Side-chain replacements in a nanobody against a fungal ABM domain protein

The target is an ABM domain-containing protein from leotiomyceta, with the sequence: MPEVHIIAIFTPRLGKVERVKELLIAQCREVHEKEDYALRFLVTEQIDVDVPELALFETYTSMDDTDRHLKEPHFLTMSKILAEEDLLSKKTYVARTVTTAGFDLDREFRSQ

The starting nanobody, numbered sequentially along its chain, is: QVQLQESGGGLVQAGGSLRLSCTVSGRTYSNYYDGWFRQAAGKGREFVAAMSSIGGLTYHTDSVKGRFTISKDSAKNTMYLQMNSLKPEDTAVYYCAHIDSVFPTLNPDDVDNWGQGTQVTVSS

In silico complex, binder last:
Amino acid sequence: MPEVHIIAIFTPRLGKVERVKELLIAQCREVHEKEDYALRFLVTEQIDVDVPELALFETYTSMDDTDRHLKEPHFLTMSKILAEEDLLSKKTYVARTVTTAGFDLDREFRSQ
Amino acid sequence: QVQLQESGGGLVQAGGSLRLSCTVSGRTYSNYYDGWFRQAAGKGREFVAAMSSIGGLTYHTDSVKGRFTISKDSAKNTMYLQMNSLKPEDTAVYYCAHIDSVFPTLNPDDVDNWGQGTQVTVSS
């Protein structure tokens, strides 16, 4: 089964960027420690703008593992905090994708 | 297309109870929130309660915590709002709502599909 990528874009409210970053960094540490099926989990911050969005680049071993990730206690905790503290100005964009073609840091070209 | 239909509204005295039902069909994604918003006369729609499709997460606005409970019956594709200890300020049109996201803002602008609404009137 092919690995599955997640592209997620969080849009913090004005004045809430640092709080959202804090939560996403904490999530990243939990994923690294507890989710050996997560092959990539990068928390990135938009540059050259006044109010940055945060883009996550994630890769899981399978479609089932993306579903597994959504059920983790640390994911559910973060989801609840984001909503209860009203930290986002719009709902998060999320896409599940598979590689069609390209290369990663090893520069080994792949195509499907 | 996601379709939602509410039922169970009506007139009730303060302190009373009602249960609202929402039948949902046509969902295309397995990861979503369904929930309830309400609109009092002359006001915008406000969040009441929501339930995630995963993990059993529920949310209730502060003014209804302890009085309203959101639940579901997956076999019937039906979501419920049990409303106890009703107050006159709970008077509103109640809408069920569907949101295709695991990180909604619980804002009406994030709702992807609305029901038609059911009136709840609480008399003093």

All structures and binding effects described here are calculated, and none has been measured.

The first mutant carries D112→G in CDR3, and its predicted binding is weaker than that of the starting design. D112 forms a salt bridge with target K91, whereas glycine has no side chain and keeps no stable contact. Binder V102 comes to rest against target L70, but this apparently does not repay the lost charge pair. The starting design remains the incumbent, the best so far and the parent of the next mutant.

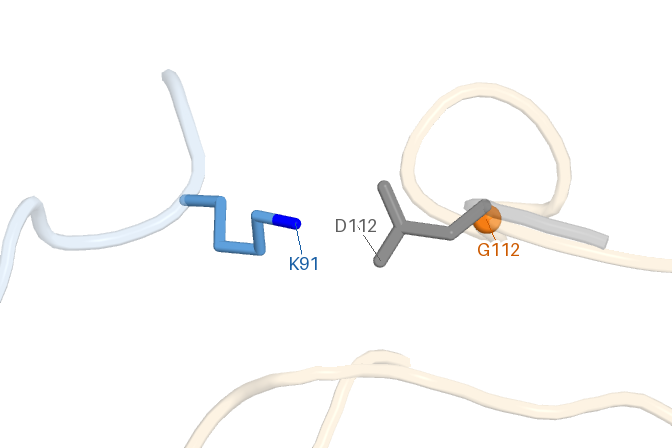
D112→G beside target K91, with the old side chain in gray, the new one in orange and the target in blue. Only one of the repeated predictions is pictured each time, with dashes for its possible hydrogen bonds; the description keeps to bonds found in a majority of the models.

With P104→A in CDR3, predicted binding is essentially unchanged. The proline only grazes target A83 and K91, and alanine grazes K91 alone, while binder S101 gains a hydrogen bond to the backbone of target T92. The ring seems to contribute little, but a tie does not displace the incumbent.

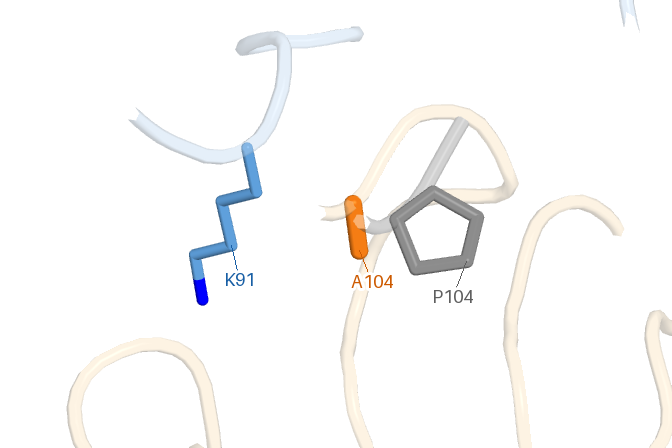
P104→A near target K91.

The double mutant S101→Q, T105→Y, also in CDR3, is far inferior by the score. In the incumbent, S101 lies against target K91, and T105 against target L88 and K90. The mutant cannot be placed reliably on the target, so its contacts are unknown. Both new side chains are larger and may crowd the loop, though neither can be blamed individually.

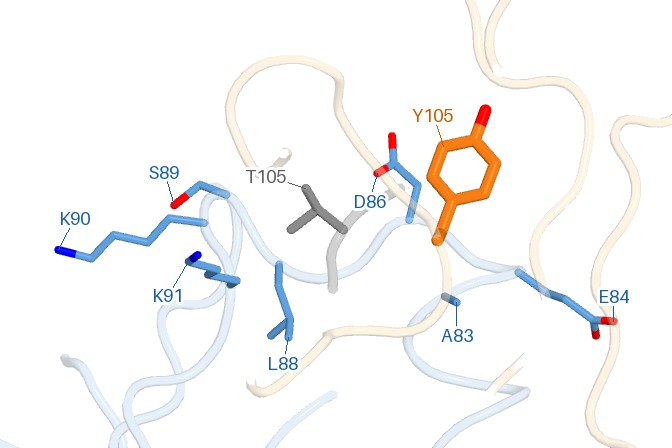
T105→Y laid onto the earlier design's pose, with target A83, D86, L88, K90 and K91.

Combining F103→L and D112→I in CDR3 weakens predicted binding. F103 nestles among target F10, F75, M78, S79, L82 and T92, and its backbone hydrogen-bonds to that of T92. Again the mutant has no dependable placement. Isoleucine cannot form the salt bridge to target K91, which may account for part of the decline, so the effect of leucine itself remains open.

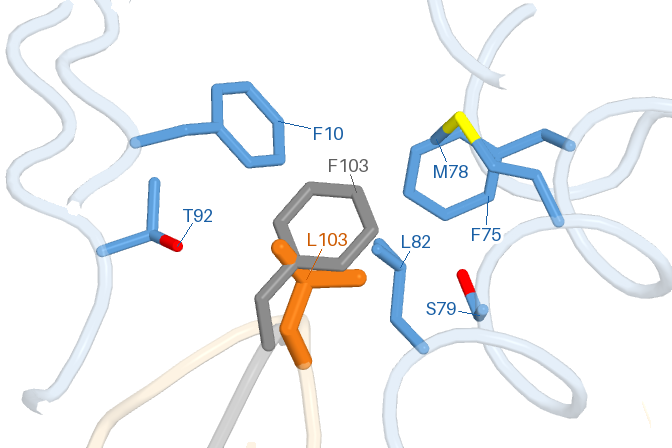
F103→L among target F10, F75, M78, S79, L82 and T92.

T105→V leaves the score about level, and the incumbent stays. Valine has nearly the shape of threonine, with a methyl group in place of the hydroxyl. It keeps the contacts with target L88 and K90 and adds one with K91, suggesting that compact shape matters more here than hydrogen bonding.

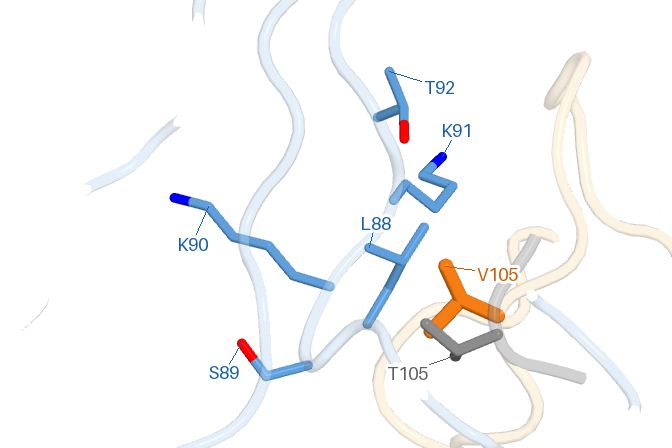
T105→V beside target L88, K90 and K91.

For N107→R in CDR3, predicted binding is stronger. Asparagine merely brushes target R13. The longer arginine forms a salt bridge with target D86 and donates hydrogen bonds to the backbone of target L88 and S89. It also brings its positive charge close to R13, but the new bonds presumably outweigh that repulsion. This mutant becomes the incumbent.

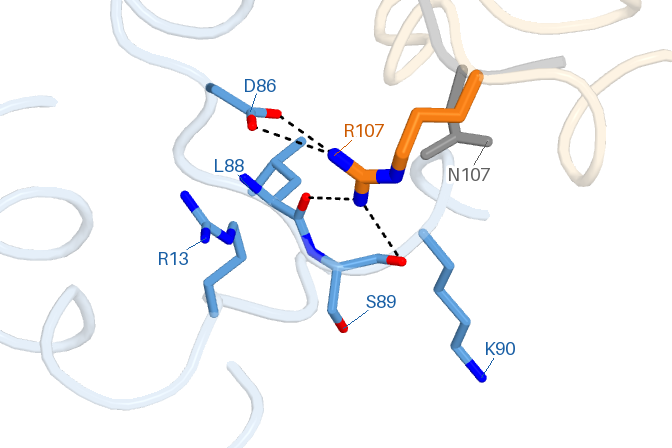
N107→R with target R13, D86, L88 and S89.

The CDR2 replacement Y59→D is inferior by the score. Tyrosine lays its ring against K80 and A83 on a target helix, while the short aspartate holds no lasting contact, despite the nearby lysine. Binder I54 picks up target F75 and L76, but the salt bridge from binder R107 to target D86 disappears. This patch appears to favor a broad surface over an opposite charge.

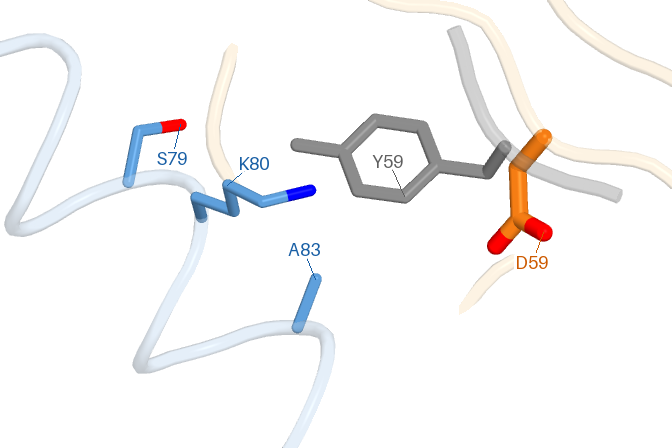
Y59→D beside target S79, K80 and A83.

In CDR1, S30→D makes no appreciable difference to predicted binding and is not kept. Serine and aspartate alike only skim target R96. An acid near an arginine might suggest a salt bridge, but none forms in the model.

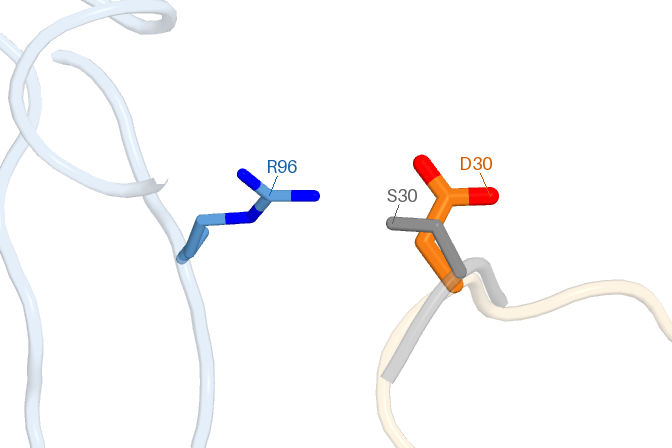
S30→D near target R96.

Predicted binding is weaker when G55→L and Y59→M are made together in CDR2. Leucine turns the glycine's marginal contact with target L76 into real packing, and binder L57 reaches target K80. Methionine, however, holds only target A83, where tyrosine also covers K80. Loss of the ring would fit the aspartate result, although the cost could equally come from removing a flexible glycine.

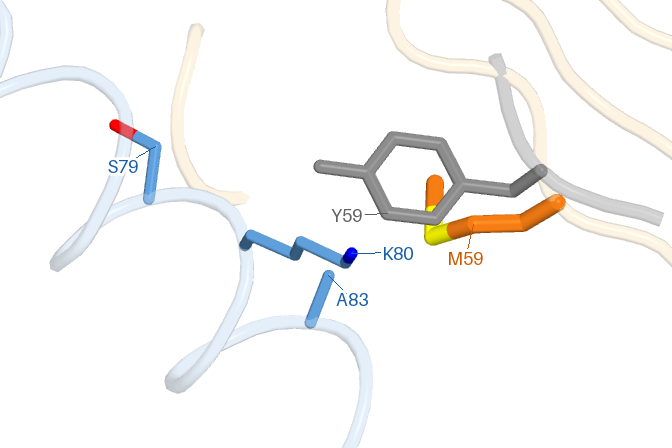
Y59→M beside target S79, K80 and A83.

T105→D gives much weaker predicted binding. Aspartate gives up target L88 and K90 and rests on K91 alone. Binder D100, V102 and P104 find new contacts, with target K91, L70 and S79 respectively, but the backbone hydrogen bond between binder F103 and target T92 is lost. Since valine is tolerated, the likely problem is a charge, costly to strip of water, in a place suited to nonpolar packing.

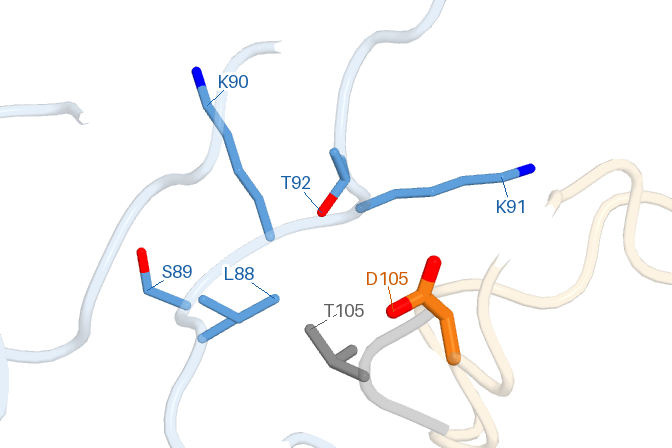
T105→D with target L88, K90, K91 and T92.

The CDR3 pair V102→K and R107→Y proves far inferior by the score. In the incumbent, V102 lightly touches target F75, S79 and V94, while R107 bonds to target D86, L88 and S89. No trustworthy complex emerges for the mutant. Tyrosine cannot reproduce the salt bridge, and lysine would put a charge near hydrophobic residues, so either may be responsible.

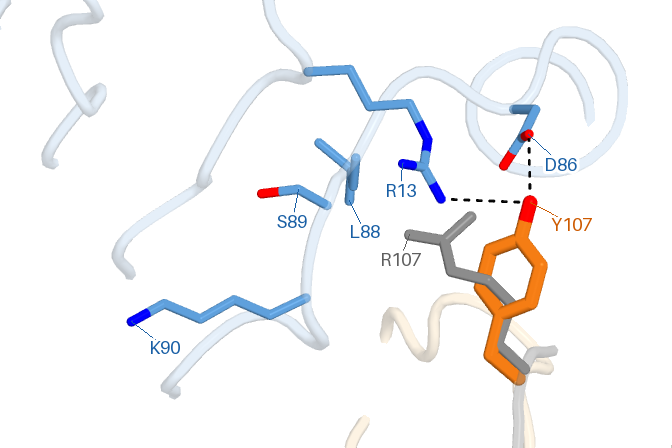
R107→Y with target R13, D86, L88 and S89.

With S101→D and V102→M, predicted binding is weaker. Methionine packs against target L70 and V94, and binder L106 gains target A83. Aspartate stays against target K91 but lacks the serine's hydrogen bond to the target T92 backbone. Binder F103 and D110 also lose bonds to the backbone of target T92 and K91, respectively. Whichever replacement causes this, added packing seems a poor exchange for those bonds.

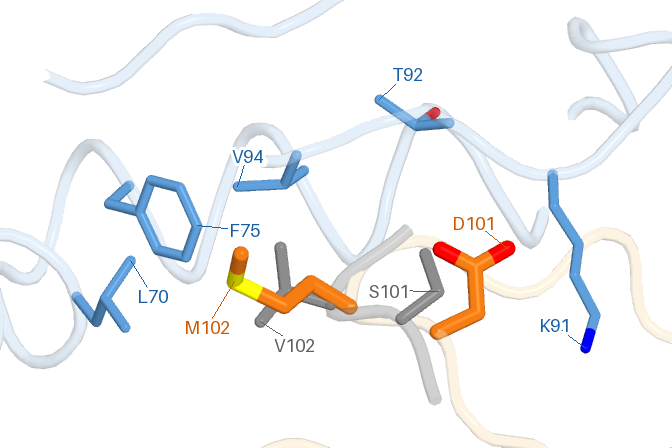
S101→D and V102→M with target L70, K91, T92 and V94.

A mutant bearing D100→E and T105→H in CDR3 is inferior by the score. Residue 100 goes from a faint contact with target K91 to hydrogen-bonding it through its own backbone. Histidine keeps target L88, trades K90 for K91 and T92, and hydrogen-bonds to T92, while binder P104 settles on target A83. However, the bonds from binder F103 and D110 to the target backbone disappear again, as does the contact of binder Y59 with A83. The new interactions may come at the expense of the loop's original seating.

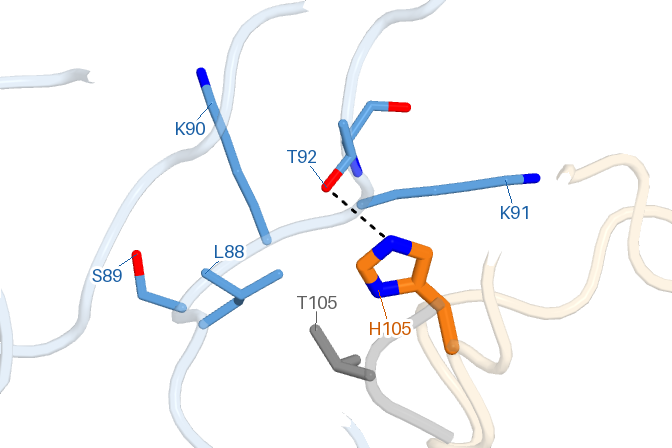
T105→H with target L88, K90, K91 and T92.

Predicted binding is far weaker for S101→F. Serine packs against target K91 and hydrogen-bonds to the backbone of target T92, whereas phenylalanine does neither and leans on target V94 instead. The ring has no hydrogen-bond donor and is probably too bulky for the serine's place.

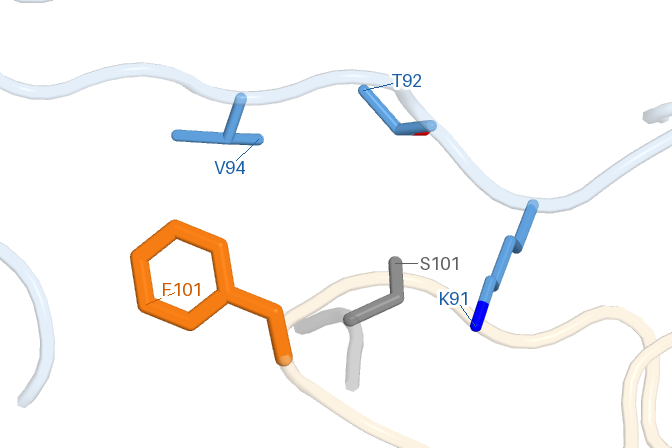
S101→F beside target K91, T92 and V94.

S101→T scores about the same as the incumbent, which is retained. Threonine preserves both the packing on target K91 and the bond to the target T92 backbone. Taken with the glutamine, aspartate and phenylalanine mutants, this points to a preference for a small side chain bearing a hydroxyl.

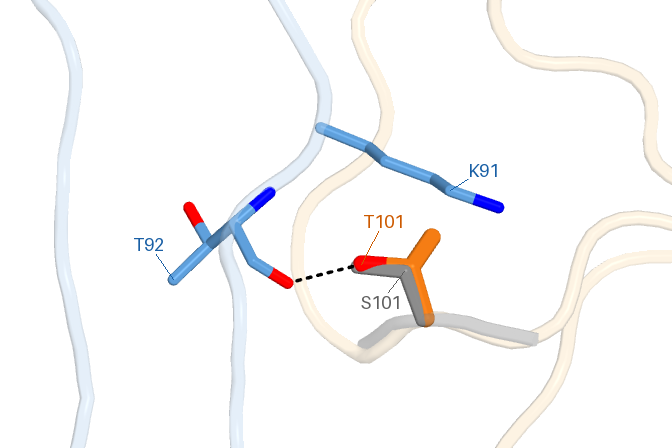
S101→T beside target K91 and T92.

The CDR3 replacement D110→E weakens predicted binding. Aspartate packs against target K91, bonds to its backbone, and makes a further hydrogen bond to K91 through its own backbone. Glutamate still bonds to the K91 backbone, but it loses the other bond and shifts its packing to target K90. The charge is unchanged, so the extra length is the probable cause.

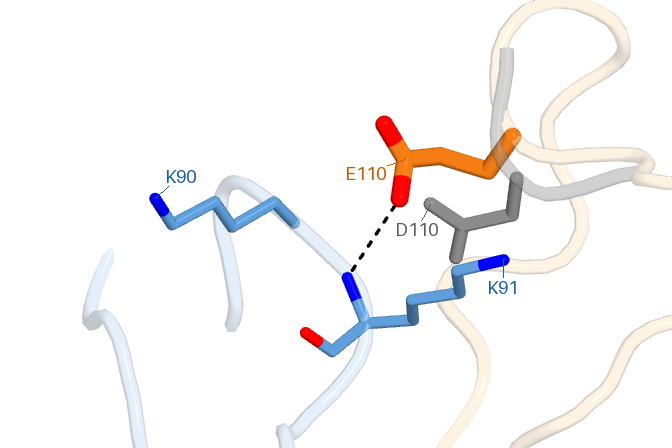
D110→E beside target K90 and K91.

D110→S is superior by the score and becomes the incumbent, with R107 carried along. Serine keeps the hydrogen bond from its own backbone to target K91 but gives up the aspartate's other contacts there, while binder L106 gains packing on target A83. The contacts do not fully explain the gain. A small neutral residue may let the loop settle more easily, and an acid is evidently unnecessary here.

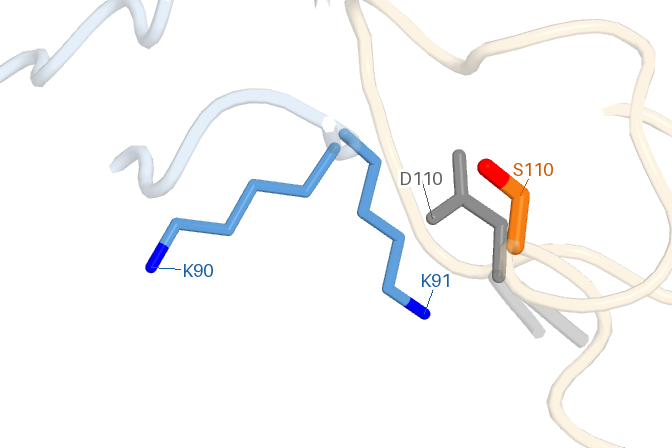
D110→S beside target K90 and K91.

Pairing S30→Q in CDR1 with F103→Q in CDR3 makes predicted binding stronger, and this mutant becomes the incumbent. Q30 loses the serine's glancing contact with target R96. Q103 gives up target F75 and M78 but still packs against F10, S79, L82 and T92 and keeps the backbone bond with T92. It adds hydrogen bonds to both the side chain and the backbone of target S79, suggesting that this largely hydrophobic pocket also accommodates a well-placed amide. Elsewhere, binder N31 gains a hydrogen bond to target D67 and packing on L70, binder I54 reaches D67, and binder V102 leaves target F75. Neither replacement is tested alone, so the credit cannot be divided.

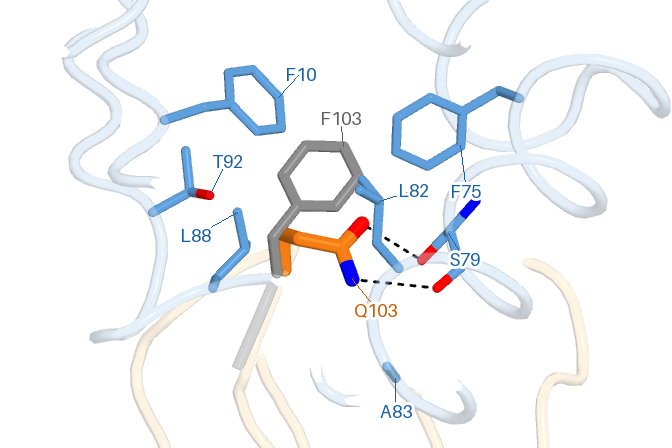
F103→Q among target F10, F75, S79, L82 and T92.

The best design overall thus carries S30→Q, F103→Q, N107→R and D110→S. Its modelled interface is confident, and its predicted binding is far stronger than that of the starting nanobody.

Its sequence is: QVQLQESGGGLVQAGGSLRLSCTVSGRTYQNYYDGWFRQAAGKGREFVAAMSSIGGLTYHTDSVKGRFTISKDSAKNTMYLQMNSLKPEDTAVYYCAHIDSVQPTLRPDSVDNWGQGTQVTVSS

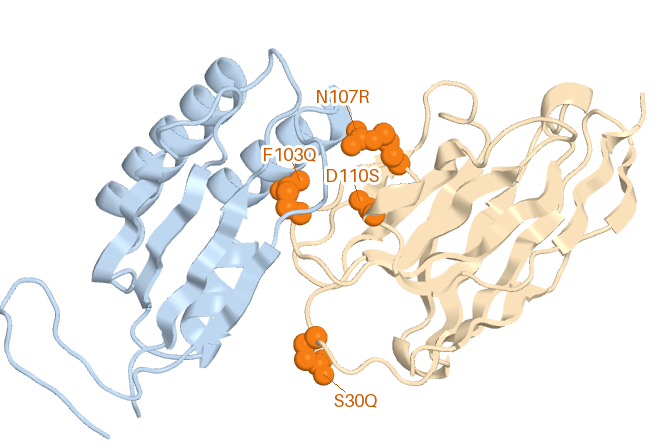
The whole final complex, with the target in pale blue, the binder in pale orange and the side chains that differ from the start as orange spheres.

The predictions favor a binder whose CDR3 fits closely along target residues 86 to 92. Binder position 103 fills the pocket lined by target F10, S79, L82 and T92 and pairs its backbone with T92; phenylalanine serves there, as does glutamine in the best design. Position 101 suits serine or threonine, and 105 a compact, uncharged threonine or valine. Arginine at 107 and aspartate at 112 supply salt bridges to target D86 and K91, while 110 does best with a small neutral serine. On the target's helices, tyrosine is favored at binder position 59, covering K80, A83 and E84, with binder N31, I54 and L57 contacting the stretch from target D67 to L76.

The predictions disfavor bulk at binder positions 101 and 105, aspartate at 59 or 105, a longer acid at 110, and loss of the acid at 112. A nearby target lysine is not reason enough to add a negative charge, and extra contacts do not pay in these mutants when the backbone pairing with target T92 is lost.